An isoleucine at the edge of a strand marks this site, offering a binder both a hydrophobic side chain and a backbone hydrogen bond. It belongs to the fungal small ribosomal subunit protein bS6m, and a helix runs alongside it.

The target: MPLYELIGIVRPGKIAEVREIAKTTSTLILNAGGVIRGITNWGTFLLPSPQRRHNAVYHFGHHFIVRFDSSSRTQHAVRRTLGLDPRMIRYSVVKMGSTLDEIKDVAGKAEWAPRPGKI

The starting nanobody: DVQLVESGGGLVHPGGSLRLSCAASGRTSSLIEMGWFRQAPGKDREFVAAILEMLDLTYYADSVQGRFTISRDNDKNSVYLQMNSLKPEDTAVYYCAASTEVRRPRNEKYYQYWGRGTQVTVSS

Predicted complex (target, then binder):
Amino acid sequence: MPLYELIGIVRPGKIAEVREIAKTTSTLILNAGGVIRGITNWGTFLLPSPQRRHNAVYHFGHHFIVRFDSSSRTQHAVRRTLGLDPRMIRYSVVKMGSTLDEIKDVAGKAEWAPRPGKI
Amino acid sequence: DVQLVESGGGLVHPGGSLRLSCAASGRTSSLIEMGWFRQAPGKDREFVAAILEMLDLTYYADSVQGRFTISRDNDKNSVYLQMNSLKPEDTAVYYCAASTEVRRPRNEKYYQYWGRGTQVTVSS
């Protein structure tokens, strides 16, 4: 199974929305036989440029990261699910590797609350 | 390396409650999942509960659903199992387990680190 990294940007204001989106994403991956390697909560910070989503313009977004192994089909299902969520400002999924040697040393962490001095 | 230490076991009457704790130490920053398994005398070890840390995504064995609650401490690398409405069939050694990844939370073979266990006895 290839290793992917999802970076999601959620509308700011409610941590519960970010947690629910990450939970939905993780559940989808696990139900399809995938693996969760790490979940990171980067918190809310200024976007490089304002982003329009539906009827709102966002200057800030709550960033979270999920590293996971899945099939390509599962990864596309994740993209589809996130693309339909009106709370999502933006997301990207990057394929990190697909061979054992490429992915065996990638560390996974669960880090939900960012700490001062860490980006 | 990761070390897990269970505590909170003991003797309790049927219908009583116990709270188990599991403290993780060492290189804990890579842990993403913690869970509880149990083994009664003469039986195979069985899944009890698991939590994907930080998301509070939880899994329970059918036999404990609604009676046991797994939770974590935001400030510590500790996981708890609140056991309510205890029954004699809950008598077992309870083991804490942890993993650096989440695959099949109910399958013990995917947990990398294990504690030494704590005895829970439910008896009159």

Numbering runs sequentially along each chain, without an antibody scheme. Every structure here is predicted, and every outcome is computed from those structures rather than measured.

The nanobody's CDR2 lies against the target's helix at A22 and K23 and reaches strand residue I39. CDR1 meets the target's G38, while CDR3 covers L30, V35 and that isoleucine, I36. Mutations are always in the binder, and each step is compared with the best design so far, the working design.

## Step 1: L31D+L52P

L31 in CDR1 has no steady target contact, and L52 in CDR2 grazes the target's S26 and I39. Should we worry that L31D+L52P might wreck binding?

Yes, predicted binding is far worse, and no reliable pose emerges. Proline may distort CDR2, but the new charge could also be responsible.

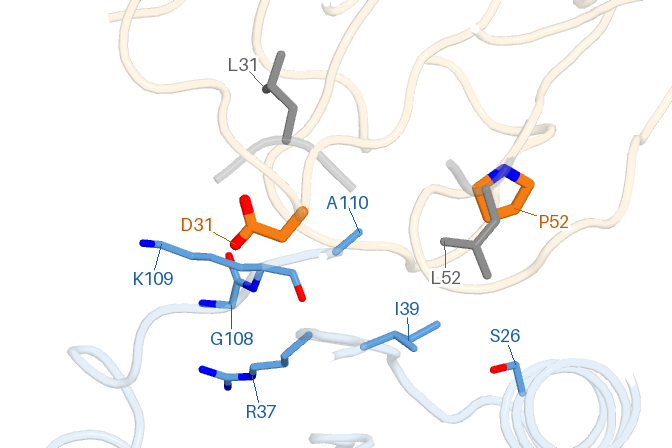
L31D+L52P laid onto the earlier pose near target S26, R37 and I39, with old side chains gray, new ones orange and target residues blue. Dashes in these pictures mark polar contacts in a single prediction; the text counts only contacts that most of the models share.

## Step 2: S30A+E53K

Neither S30 in CDR1 nor E53 in CDR2 steadily touches the target. Is it true that S30A+E53K would leave binding unaffected?

Yes, essentially, according to the prediction. Both new residues stay clear of the target, probably explaining why even a charge reversal is tolerated. The working design stands.

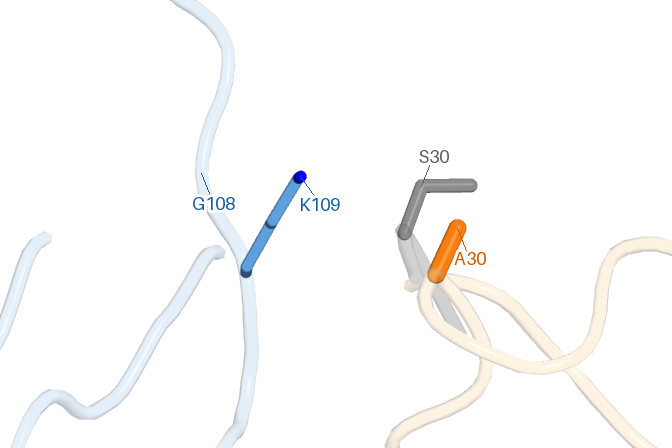
S30A near target G108 and K109.

## Step 3: L52V+R103T

L52 brushes the target's S26 and I39, while R103 in CDR3 rests on its V35. Does L52V+R103T improve, impair or maintain binding?

It likely impairs it badly, leaving the model unsure where the binder sits. Threonine may be too short to cover V35 as arginine's long stem does, though L52V could share the blame.

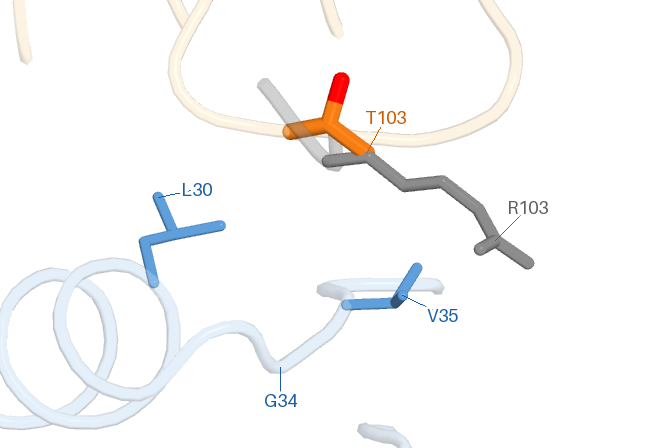
R103T laid onto the earlier pose, with target L30, G34 and V35.

## Step 4: L55T+R103P

L55 in CDR2 nestles among the target's A22, K23 and I39, and R103 covers V35. Would you call L55T+R103P a stronger or weaker binder?

Much weaker, by prediction, with no dependable placement. Threonine offers less hydrophobic surface and proline constrains the CDR3 backbone, so either could be costly.

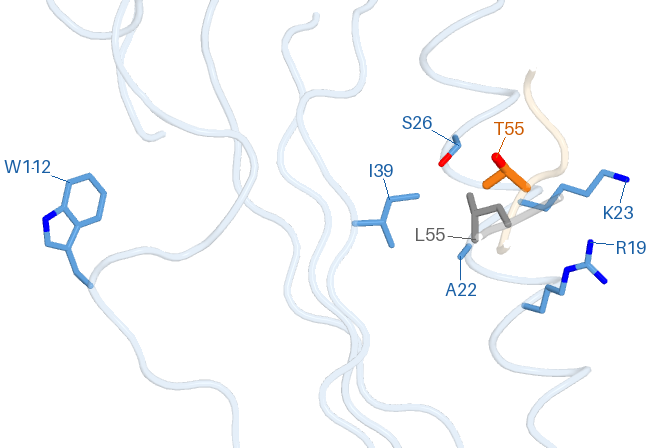
L55T with target A22, K23 and I39.

## Step 5: S30D+L55M

S30 has no steady partner, whereas L55 joins the target's helix to its I39. Does S30D+L55M favour binding or disfavour it?

The model strongly disfavours it and settles on no pose. Flexible, unbranched methionine may fit less snugly than leucine, but we cannot separate that from the added aspartate.

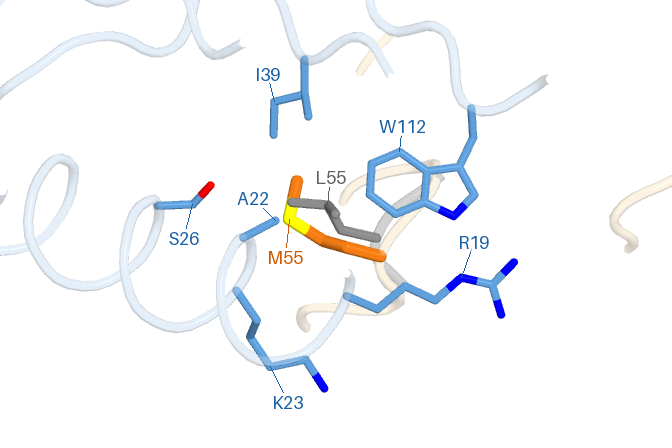
L55M with target A22, K23 and I39.

## Step 6: L52T+L57I

L52 skims the target's S26 and I39, and L57, also in CDR2, leans on K23. Does L52T+L57I bind more tightly than the working design?

No, far less tightly in the prediction, and the pose becomes uncertain. Both new side chains branch next to the backbone, which might disturb the shape of CDR2.

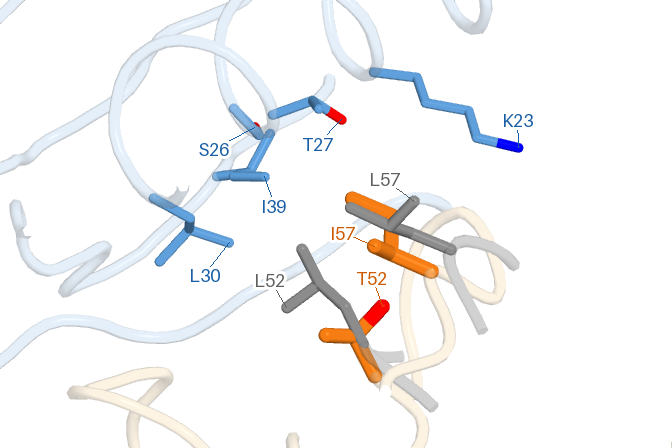
L52T+L57I with target K23, S26, T27 and I39.

## Step 7: L55R

L55 touches the target's A22, I39 and K23. Is there reason to fear that L55R might spoil binding?

Yes, binding is predicted to worsen sharply, with no trustworthy pose. This mutation comes alone, so position 55 is responsible. A long, positive side chain probably suits neither the hydrophobic patch nor the nearby R19 and K23 of the target.

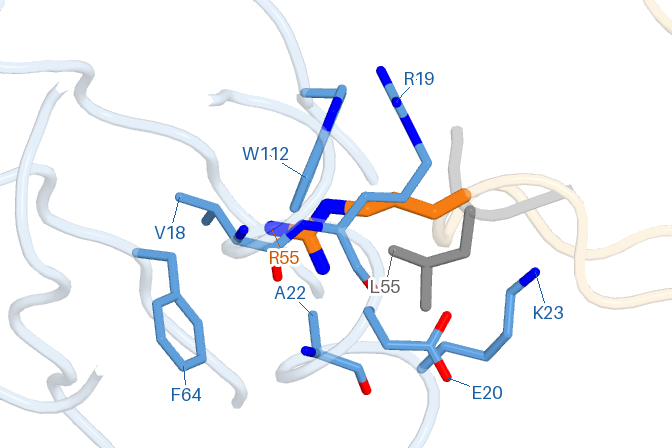
L55R laid onto the earlier pose, with target R19, A22 and K23.

## Step 8: I32L+R103F

I32 in CDR1 sits against the target's G38, and R103 against V35. Would I32L+R103F leave binding as it is?

No, predicted binding drops steeply and the binder has no clear placement. A rigid ring may not lie along V35 as arginine can, although the reshaped residue 32 is also a suspect.

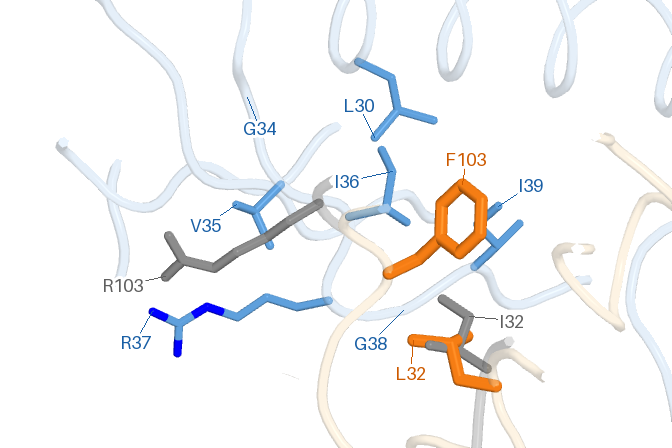
I32L+R103F beside the target strand from V35 to I39.

## Step 9: Y59V+V102W

Y59 in CDR2 just reaches the target's L30. V102 in CDR3 presses on L30 and I36 and makes the backbone hydrogen bond with I36. What is your estimate for Y59V+V102W: improved, impaired or maintained?

Binding is likely much impaired, and no convincing pose remains. Tryptophan may be too bulky to let the backbones pair, though losing the tyrosine could matter too.

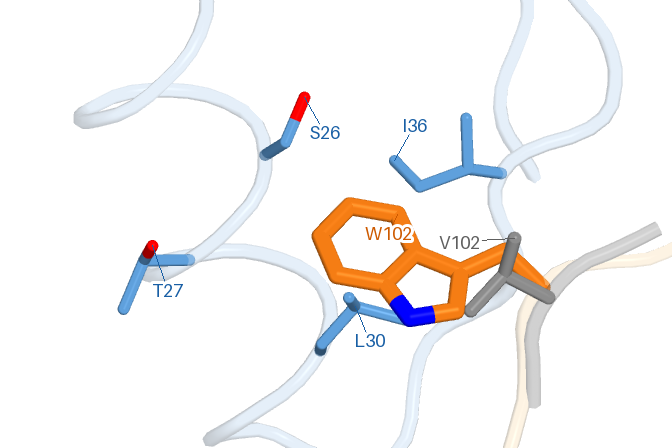
V102W laid onto the earlier pose, with target S26, T27, L30 and I36.

## Step 10: L55I

Leucine 55 still occupies the patch formed by the target's A22, K23 and I39. Would L55I make a stronger or weaker binder?

A much stronger one, the model predicts, and it becomes the working design. Isoleucine touches the same residues, so the contacts alone do not explain the gain. Perhaps moving the branch nearer the backbone gives a closer fit with no loss of hydrophobic bulk.

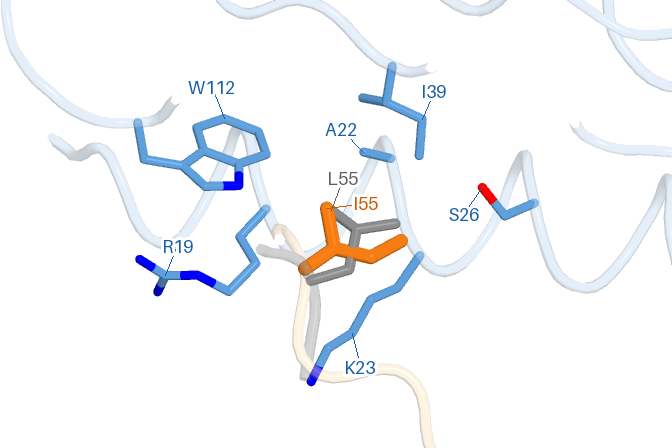
L55I with target A22, K23 and I39.

## Step 11: I32D+L57V

In this working design, I32 lies against the target's R37, and L57 lightly touches K23, S26, T27 and L30. Is binding favoured or disfavoured by I32D+L57V?

It is heavily disfavoured in the prediction, without a reliable pose. Aspartate might look like a partner for R37, but it removes hydrophobic packing, while valine shortens the reach toward the helix. Either may account for the loss.

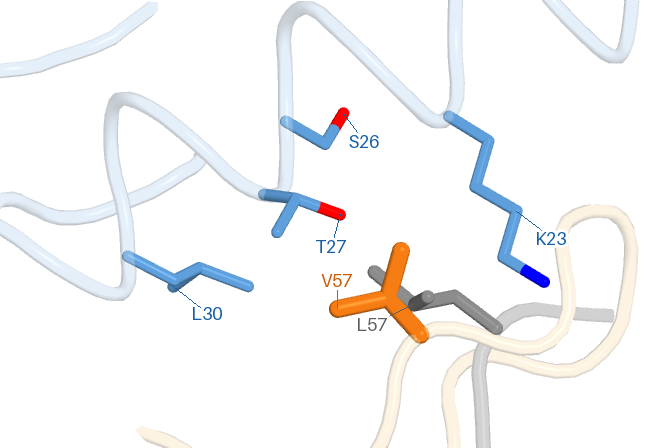
L57V with target K23, S26, T27 and L30.

## Step 12: L57G

L57 makes only glancing contact along the target's helix, from K23 to L30. Does the L57G variant hold on more tightly than the working design?

No, it is expected to bind far less tightly, and its placement is unresolved. Those light contacts may add up, or the leucine may support a loop that glycine leaves too flexible.

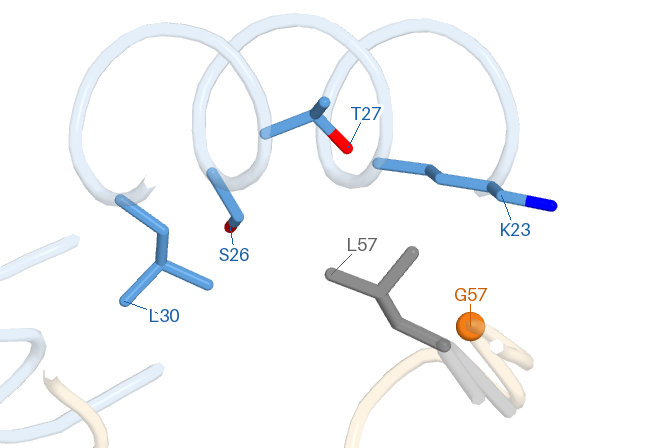
L57G with target K23, S26, T27 and L30.

## Step 13: I32L+E101Y

I32 rests on the target's R37. E101 in CDR3 covers V35 and forms a salt bridge with R37. Should we worry about I32L+E101Y?

No, it should enhance binding, and both mutations join the working design. L32 spreads across the target's I36, R37 and G38, while Y101 keeps the V35 contact. The salt bridge goes, but the binder's R103 also no longer sits close to the like-charged R37. Broader packing and less repulsion may outweigh the loss, though neither mutation can claim sole credit. In hindsight, R103F looks the likelier culprit in step 8.

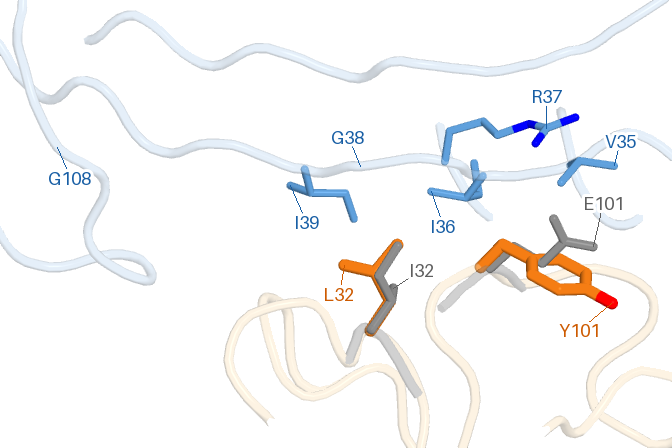
I32L+E101Y with target V35, I36, R37 and G38.

## Step 14: R104A

R104 in CDR3 only grazes the target's L30. Is it true that R104A would make no difference to binding?

Yes, predicted binding is about the same. Alanine grazes L30 too, suggesting that the long, charged side chain adds little. The mutation is not carried forward.

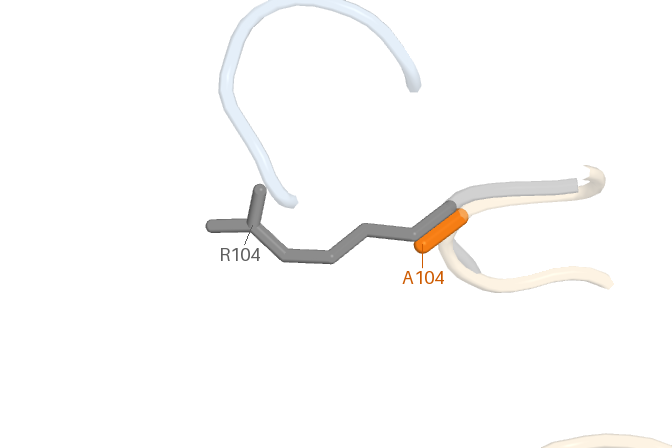
R104A, with no target residue close enough to be drawn.

## Step 15: L52F+I55T

L52 now brushes the target's L30, and I55 fits against A22, K23 and I39. Will L52F+I55T improve, impair or maintain binding?

It likely impairs it greatly. F52 settles onto the target's I36 and I39, and the binder's L57 onto K23, but T55 keeps A22 and K23 while losing I39. The smaller, polar threonine probably no longer bridges helix and strand, consistent with step 4, although the new ring might itself crowd the site.

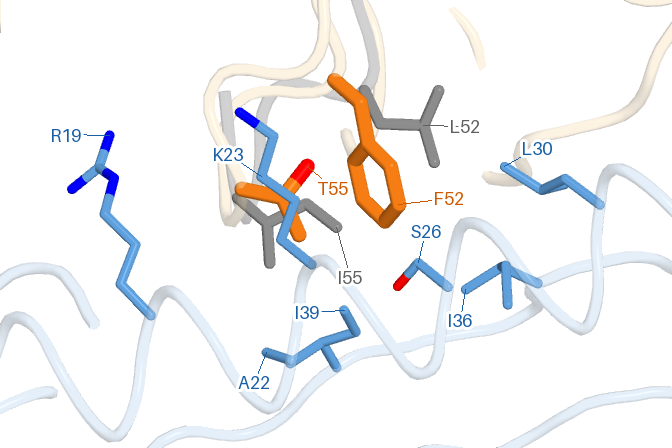
L52F+I55T with target A22, K23, I36 and I39.

## Step 16: L52I+M54E

L52 lightly touches the target's L30, and M54 in CDR2 lies on I39. Would you call L52I+M54E stronger or weaker?

Neither, as predicted binding is comparable, and the working design stays. I52 skims the target's L30 and I39, and E54 still covers I39, presumably with its carbon stem. The binder's L57 gains packing against K23 while L32 loses it against R37 and G38, changes that may cancel.

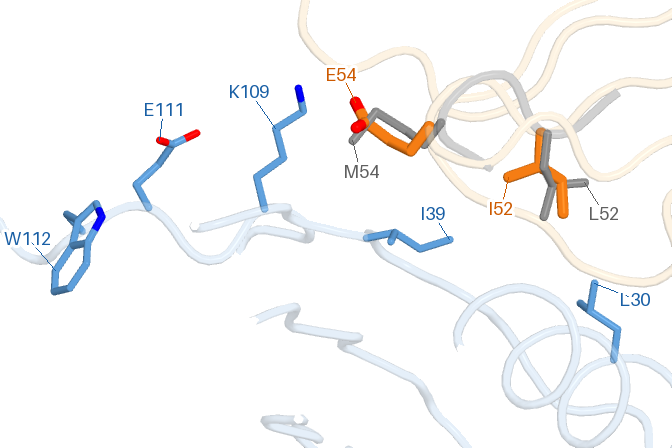
L52I+M54E with target L30, I39 and K109.

## What this target wants

The best design carries I32L+L55I+E101Y. It has a confidently modelled interface and is predicted to bind far better than the start.

Its sequence: DVQLVESGGGLVHPGGSLRLSCAASGRTSSLLEMGWFRQAPGKDREFVAAILEMIDLTYYADSVQGRFTISRDNDKNSVYLQMNSLKPEDTAVYYCAASTYVRRPRNEKYYQYWGRGTQVTVSS

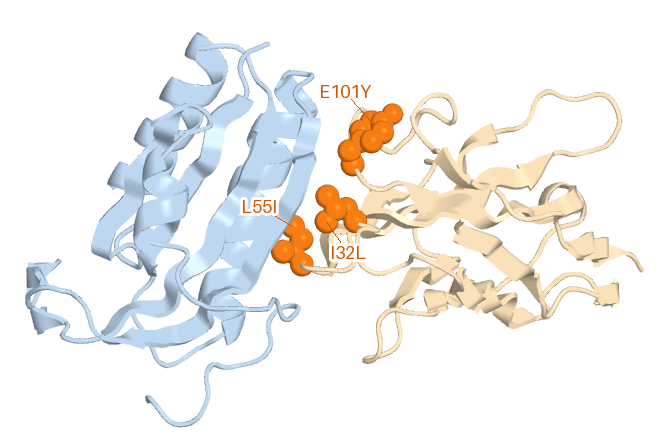
The final complex, with the target pale blue, the binder pale orange and the side chains that differ from the start as orange spheres.

The predictions favour well-fitted hydrophobic side chains across the target's helix and strand. The clearest preference is isoleucine at binder position 55, against the target's A22, K23 and I39. Arginine there does poorly, as do the pairs containing threonine or methionine. Along the strand, the favoured combination is L32 over the target's I36 to G38 and Y101 on V35, even at the cost of a salt bridge.

The predictions also support keeping the compact V102, which touches the target's L30 and pairs with the I36 backbone, and R103 on V35. Every variant replacing either fares badly, though always with a second mutation. Position 54 covers the target's I39 with methionine or glutamate, and position 57 does best with leucine despite its light contacts.

Binder positions 30, 53 and 104 accept some change, and 52 accepts isoleucine alongside M54E. The things to avoid are positive charge at 55, glycine at 57 and, less certainly, a bulky ring at 102 or proline in the contacting loops.